# Shaping a minibinder against flagellar FliJ

The target is the flagellar FliJ protein from an unclassified Armatimonadota bacterium, possibly just one domain of it: MAKFKFRLETVRKVRDRAREDAKREYLEAIARRVQAEAERDEIQKRLAAIASFPARDITDRFSQDAMILRLTDDVSSQETVISILLIEEDEARRAYLQARQDAEAIERLREKRHAEWLAEEDRLENLALDEWATQRRWA

The starting design is a 68-residue minibinder: MKYKKVYKKVVKNNLKNFKLRVRIILRNAKNTDPKTTKIKLIFAFLYTIYRIIPAFKKILKKKKKSKK

Predicted structure:
Amino acid sequence: MAKFKFRLETVRKVRDRAREDAKREYLEAIARRVQAEAERDEIQKRLAAIASFPARDITDRFSQDAMILRLTDDVSSQETVISILLIEEDEARRAYLQARQDAEAIERLREKRHAEWLAEEDRLENLALDEWATQRRWA
Amino acid sequence: MKYKKVYKKVVKNNLKNFKLRVRIILRNAKNTDPKTTKIKLIFAFLYTIYRIIPAFKKILKKKKKSKK
């Protein structure tokens, strides 16, 4: 029984590996962004707590004001980090979708070649059956 | 562009933080001599510029890496 061989099988395997590598990079980009957002949220909680605490005297007020200004700056810095990480995440997502598309394209080609191979096997089988049937007619 | 939007956000946020810093400095001016208040206002302005410039360099560095 003849066996279907796909000539680009090594390319298919390489594209599968590239797809998995790109997926891992995308998931890592998501993790970095999520971690940065968690850090920003924690700073915001500390800011809210300090802003709601009543100052006892002028020294406490100066200390509270300094902390508010510092934490507000830290939130803004973290928001910049998050914005950059979102761009990097989008780039990684697009690279993954491209790698996935490339892997799917070679799989569709493999399916097409397999279908063509089956159709040729069917044509050759029918020719053999017709030749056998013509020879048997004289009988 | 995506990085242009990030830079605009950095400028907007740091201007907002500058306004907050000025408001707090002026609120505390009753408890601070006028010379010290003036110095704090000048520092607030210079500090705001200091924060914007390095963020811009980081954004340009990321843009160059992405293009390559």

The site is a helical stretch of FliJ, roughly Ile58 to Glu91, that mixes hydrophobic, small polar and acidic side chains. Two binder helices lie against it. All structures and outcomes here are computed rather than measured, with each effect judged by comparing predicted interfaces.

Each mutant makes one or two swaps in the parent, the best design so far. Swapped residues belong to the binder, and their partners to the target.

## The first helix and its acidic neighbours

How does Lys2Tyr + Arg27Lys rate as a change to predicted binding? Lys2 rests on target Ile87 and pairs with Asp90 near Arg94, while Arg27 pairs with target Asp65 near Arg61. The change is modelled as very harmful, and the parent stays. The mutant cannot be placed reliably on FliJ. Tyrosine gives up a charge and lysine has a shorter reach than arginine, so either salt bridge could be at issue.

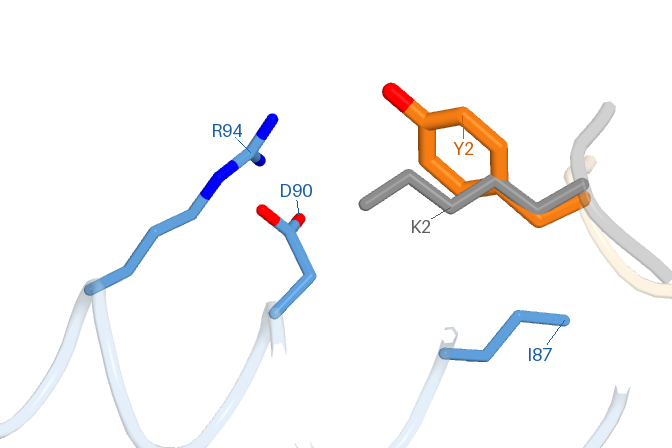
Lys2Tyr is overlaid on the parent's pose by target Ile87, Asp90 and Arg94, with the old side chain gray, the new one orange and target residues blue. Dashes in these pictures mark polar contacts in a single prediction; the description keeps to bonds found in a majority of the models.

Which is expected to bind more strongly, Asn17Arg + Thr32Val or the parent? Asn17 lies against target Thr72 and hydrogen-bonds to Asp73 and Ser76; Thr32, in the loop, grazes target Phe62. The parent is predicted to be far stronger. Arg17 forms a salt bridge with Asp73 but has no bond to Ser76, Val32 makes no lasting contact, and binder Lys2 loses target Asp90. Arginine may be too long to replace a compact pair of hydrogen bonds.

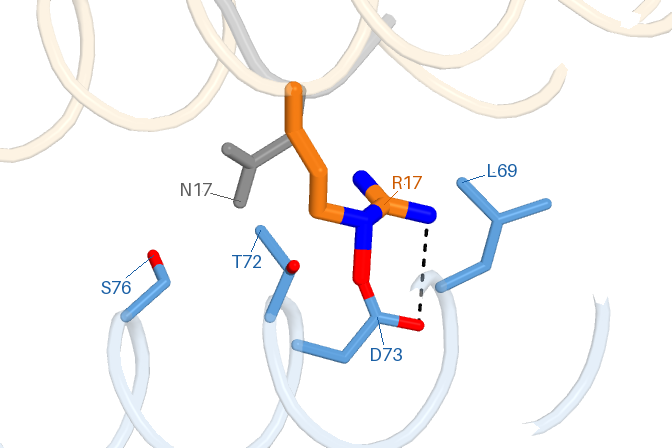
Asn17Arg is shown with target Leu69, Thr72, Asp73 and Ser76.

## The central aspartate and the edges of the site

Is Tyr47His predicted to bind less or more avidly than the parent? Tyr47, on the second helix, hydrogen-bonds to target Asp73. More avidly, as modelled, and this mutant becomes the parent. His47 keeps the bond, and binder Lys9 now settles against target Glu79. The smaller ring may fit better beside binder Arg21 and Arg51, which share that aspartate, though the contacts do not establish this.

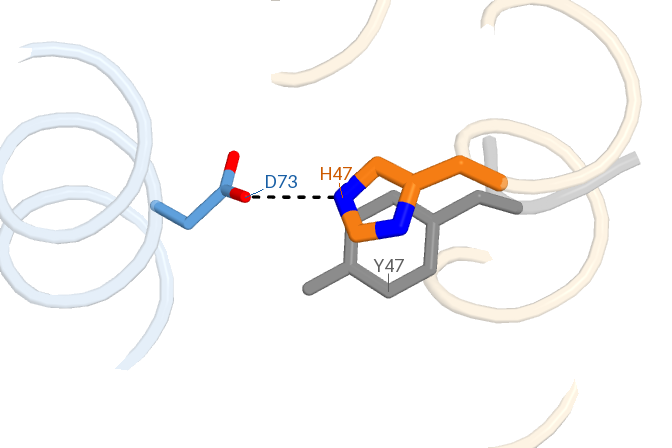
Tyr47His is shown with target Asp73.

Is Lys30Glu expected to be a stronger binder than the parent? Lys30, late in the first helix, has no consistent partner on the target. No, the two are modelled as equivalent, and the swap is dropped. Glu30 has no partner either, which probably explains why reversing the charge matters so little.

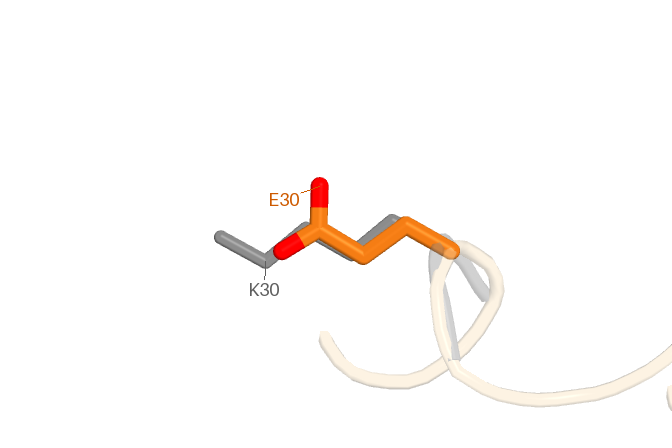
Lys30Glu is shown with no target residue near enough to draw.

What does Thr32Val alone do to modelled binding? In this parent, Thr32 makes no lasting target contact. The predicted effect is neutral, so threonine stays. Valine also remains unengaged, suggesting that Asn17Arg caused the earlier loss, although the parent has since changed.

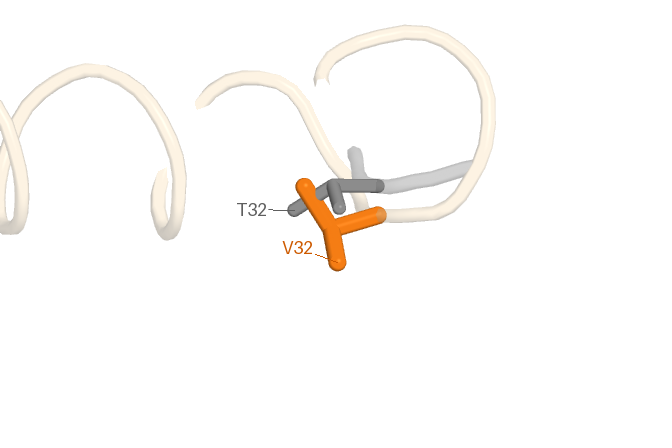
Thr32Val is shown with no target residue in drawing range.

How does Lys2Glu rank against the parent? Lys2 now only leans on target Ile87. They look equivalent in the prediction, and the parent is kept. Glu2 merely brushes Ile87, while binder Ser66 gains a hydrogen bond to target Glu91. A positive charge here seems dispensable.

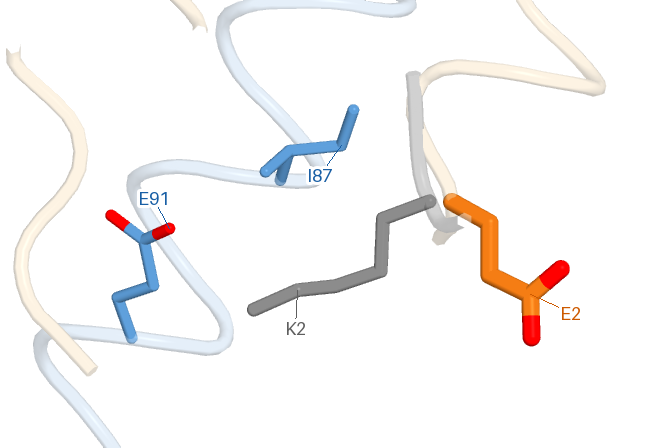
Lys2Glu is shown with target Ile87 and Glu91.

## Along the first helix, from target Ile58 to Glu79

Would Arg21Glu + Ile24Val be expected to hold FliJ less or more avidly? Arg21 lies on target Leu69 and pairs with Asp73, and Ile24 covers target Asp65 and Leu69. Far less avidly, by prediction, so both swaps are discarded. No dependable bound arrangement emerges. Glutamate would plausibly repel Asp73 and valine would offer less packing surface, but their effects cannot be separated.

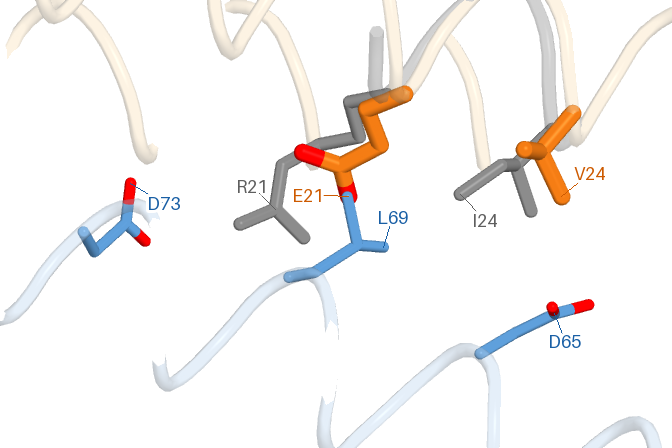
Arg21Glu + Ile24Val is overlaid on the parent's pose by target Asp65, Leu69 and Asp73.

Is Lys9Ser + Asn28Val modelled as a stronger binder than the parent? Lys9 leans on target Glu79; Asn28 touches target Phe62 and hydrogen-bonds to Asp65. No, it is predicted to be much weaker, and the parent stands. Its position on FliJ is too uncertain to read contacts from. Valine cannot make the side-chain hydrogen bond, serine has little reach, and neither favors a helix, so several causes are possible.

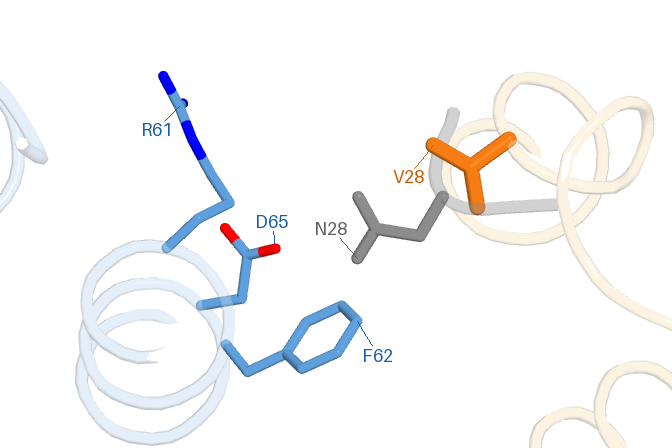
Asn28Val is overlaid on the parent's pose by target Arg61, Phe62 and Asp65.

How would you rate Lys9Leu + Asn31Tyr? Lys9 rests on target Glu79, and Asn31 on target Ile58. The pair is predicted to benefit binding, and both swaps join His47 in the parent. Leu9 keeps the Glu79 contact, while Tyr31 spans Ile58 and Phe62. Binder Asn13 gains packing against target Ser76, and binder Ile59 loses it against Thr80. The ring probably covers the hydrophobic patch better, and leucine may steady the helix, but neither swap is tested alone.

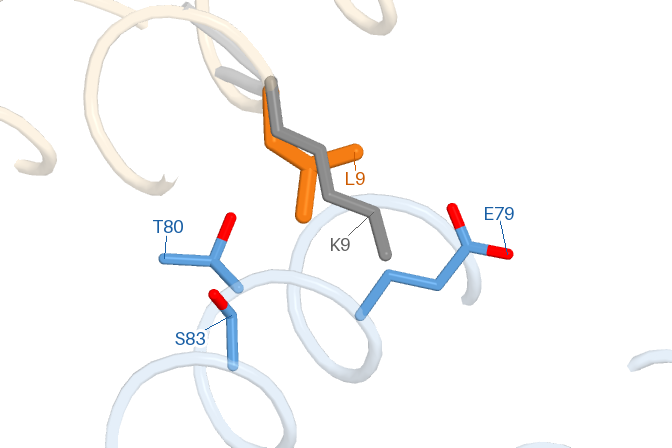
Lys9Leu is shown with target Glu79, Thr80 and Ser83.

## The hydrophobic patches at either end

Which is predicted to hold the target more tightly, Tyr31Arg + Ile59Val or the parent? Tyr31 covers target Ile58 and Phe62, while Ile59 just reaches target Ile84. The parent comes out ahead as modelled, and it is retained. Arg31 keeps only Ile58, Val59 has no stable contact, and binder Lys62 stops packing against Ile84. This fits a preference for a ring beside Phe62, though the shorter residue at 59 may also contribute.

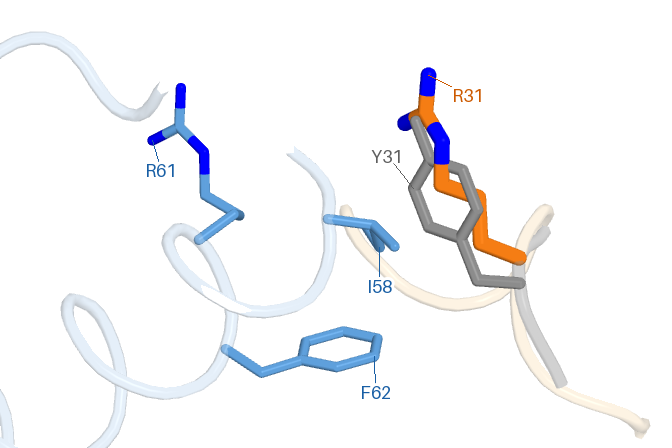
Tyr31Arg is shown with target Ile58, Arg61 and Phe62.

Is Lys62Ala expected to be less or more avid than the parent? Lys62 lies along target Ile84 and forms a salt bridge with Glu88. It is computed to be about equally avid, and lysine stays. Alanine only skims both partners. The bridge may be worth little because exposed charges are already well served by water.

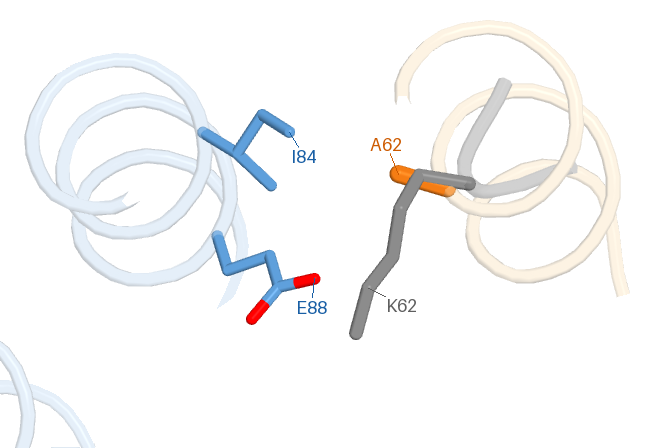
Lys62Ala is shown with target Ile84 and Glu88.

Is Lys2Thr + Ile39Lys computed to be stronger than the parent? Lys2 currently touches target Ile87 and pairs with Glu91; Ile39 has no regular target contact. No, predicted binding is equivalent, and neither swap is kept. Thr2 hardly reaches Ile87 and Lys39 finds no partner, but binder Met1 settles onto target Ser83 and Ile87, perhaps compensating.

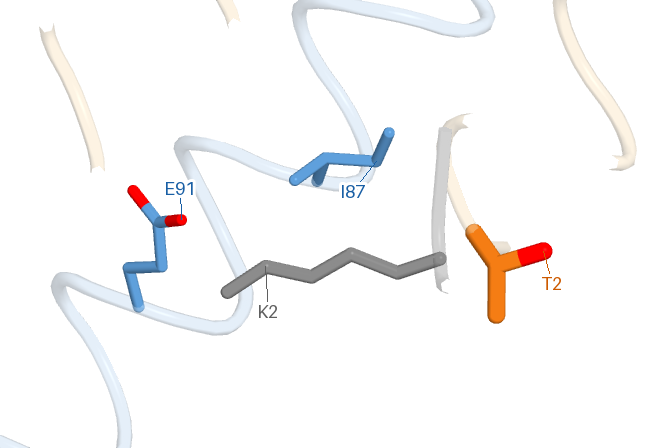
Lys2Thr is shown with target Ile87 and Glu91.

What effect does Val6Ile + Val10Ala have? Val6 sits against target Ser83 and Ile84, and Val10 against target Thr80. It is expected to harm binding, so both valines remain. Ile6 adds a contact with Ile87, but Ala10 scarcely meets Thr80, and binder Leu9 comes off Glu79. Lost packing around position 10 is a plausible cause, though extra bulk at 6 could also shift the helix.

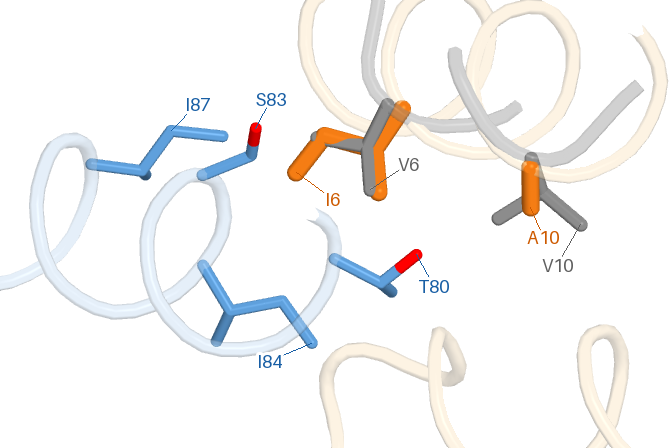
Val6Ile + Val10Ala is shown with target Thr80, Ser83, Ile84 and Ile87.

Where does Lys58Phe + Lys62Ala rank beside the parent? Lys58 grazes target Val81, and Lys62 engages target Ile84 and Glu88. The two are level in predicted strength, so the parent continues. Phe58 lies on Val81 and Ile84, Ala62 touches Ile84 without the salt bridge, and binder Ile59 regains target Thr80. The added packing brings no evident gain, and the contacts do not say why.

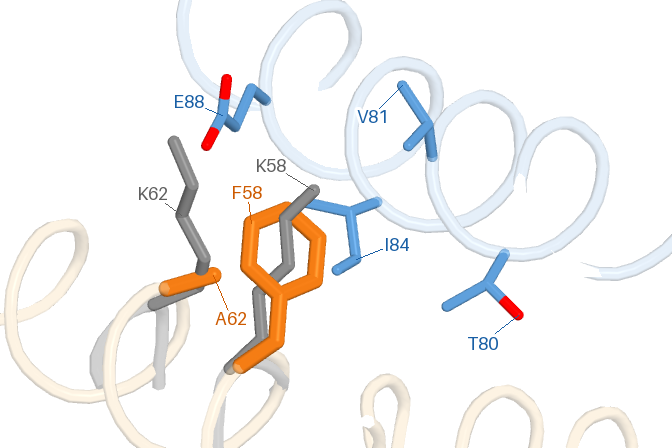
Lys58Phe + Lys62Ala is shown with target Thr80, Val81, Ile84 and Glu88.

Is Pro34Lys + Lys62Ala expected to bind less or more avidly? Pro34, early in the second helix, has no settled target contact, while Lys62 meets target Ile84 and Glu88. About equally, according to the prediction, and the pair is set aside. Lys34 stays unengaged and Ala62 still touches Ile84, again suggesting that the Glu88 bridge is optional.

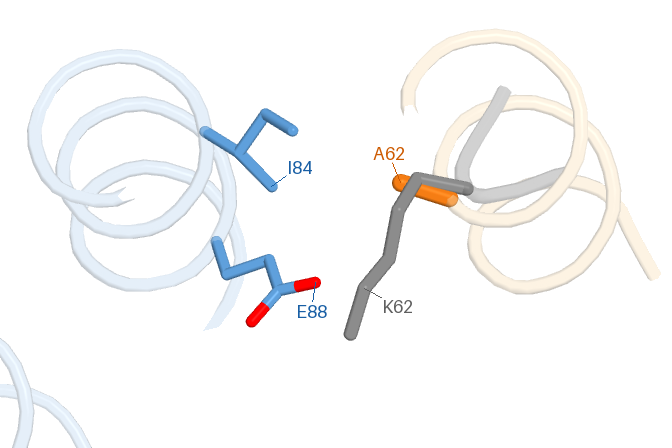
Lys62Ala is shown beside target Ile84 and Glu88.

## The contact faces of both helices

Is Lys2Arg + Leu20Tyr predicted to make a stronger binder? Lys2 contacts target Ile87 and Glu91, and Leu20 rests on target Leu69. No, it is modelled as equivalent and is not carried forward. Arg2 keeps both partners but sits near the like charge of target Arg94. Tyr20 covers Ile68 as well as Leu69, while binder Ile24 loses Leu69. These gains and losses may cancel.

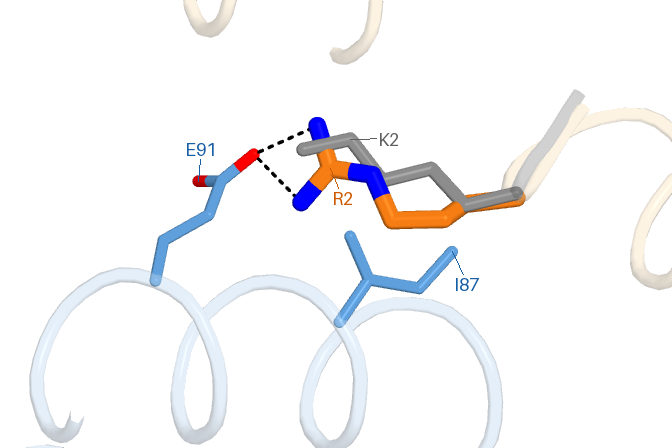
Lys2Arg is shown with target Ile87 and Glu91.

How should Val6Ala + Asn13Phe be rated? Val6 fits against target Ser83 and Ile84; Asn13 touches target Ser76 and hydrogen-bonds to Glu79. It is harmful to predicted binding, and the parent stays. Ala6 only brushes Ser83, and Phe13 lies on Glu79 without the bond. Binder Leu9 loses Glu79, and Asn17 loses its bonds to target Asp73 and Ser76, although binder Arg51 picks up Ser76 and Ile59 reaches target Ile84. The ring may disturb the polar center while alanine leaves a gap.

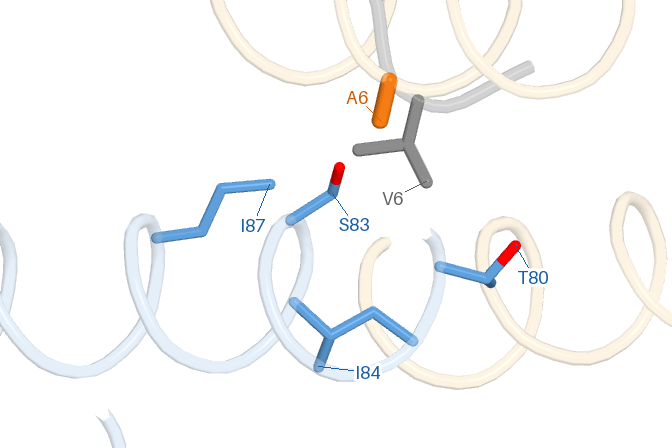
Val6Ala is shown with target Thr80, Ser83, Ile84 and Ile87.

Between Leu20Gln + Arg27Met and the parent, which is modelled as the stronger binder? Leu20 leans on target Leu69, and Arg27 pairs with target Asp65 near Arg61. The prediction favors the parent, which is kept. Gln20 still touches Leu69, but Met27 has no lasting partner. The missing salt bridge, a polar group beside a leucine, or both could account for the decline.

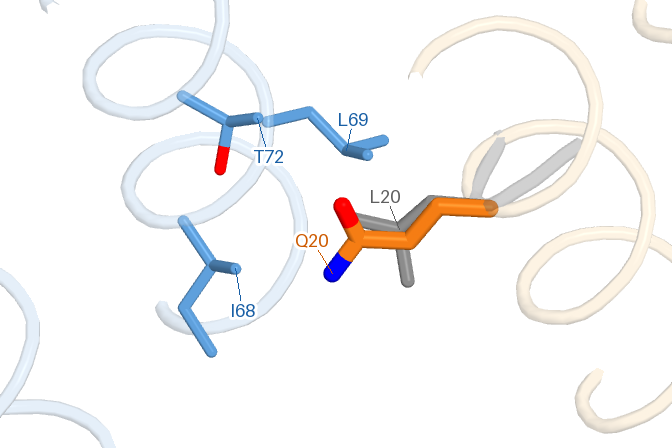
Leu20Gln is shown with target Ile68, Leu69 and Thr72.

Is Lys58Phe alone predicted to bind less or more avidly? Lys58 makes only glancing contact with target Val81. It is expected to bind about as avidly, so lysine remains. Phe58 rests on target Ile84, and binder Ile59 on Thr80. More hydrophobic contact on this flank seems to add little, even with Lys62 in place.

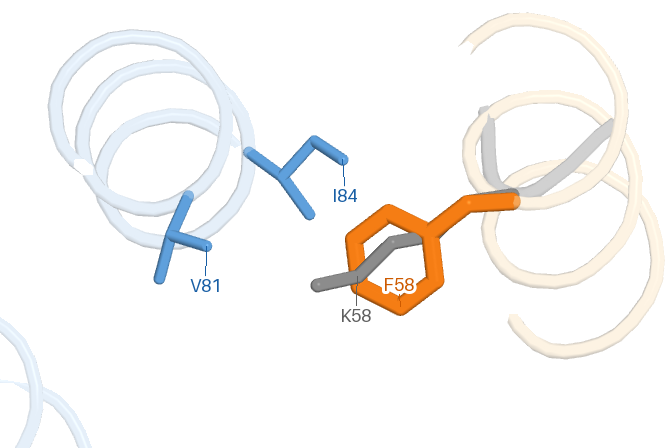
Lys58Phe is shown with target Val81 and Ile84.

## The interface as a whole

The best design carries Lys9Leu + Asn31Tyr + Tyr47His. Its interface is modelled with confidence, and it is predicted to bind better than the starting design.

Its sequence is: MKYKKVYKLVVKNNLKNFKLRVRIILRNAKYTDPKTTKIKLIFAFLHTIYRIIPAFKKILKKKKKSKK

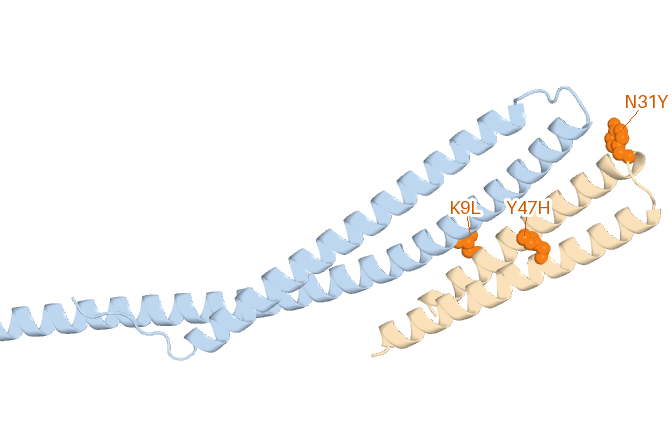
The final complex shows the target in pale blue and the binder in pale orange, with Lys9Leu, Asn31Tyr and Tyr47His as orange spheres.

The predictions favor a polar center with packing on either side. Binder Asn17, Arg21, His47 and Arg51 surround target Asp73 with hydrogen bonds and positive charge, and histidine over tyrosine at 47 is the only gain traced to a single swap. On one side, binder Leu20 and Ile24 cover target Leu69, Arg27 and Asn28 engage target Asp65, and an aromatic ring at 31 spans target Ile58 and Phe62. On the other, the favored design has valines at 6 and 10, leucine at 9, and a small amide at 13 bonding to target Glu79.

The predictions disfavor mutants that put bulk at binder positions 13 or 17, bring an acid to 21, shrink 6, 10 or 24, alter the partners of target Asp65, or replace the ring at 31 with arginine. Each warning comes from paired swaps, so individual blame is an inference. The swaps tried at binder positions 30, 32, 34, 39, 58 and 62, and most of those at 2, appear to be tolerated without improving predicted binding.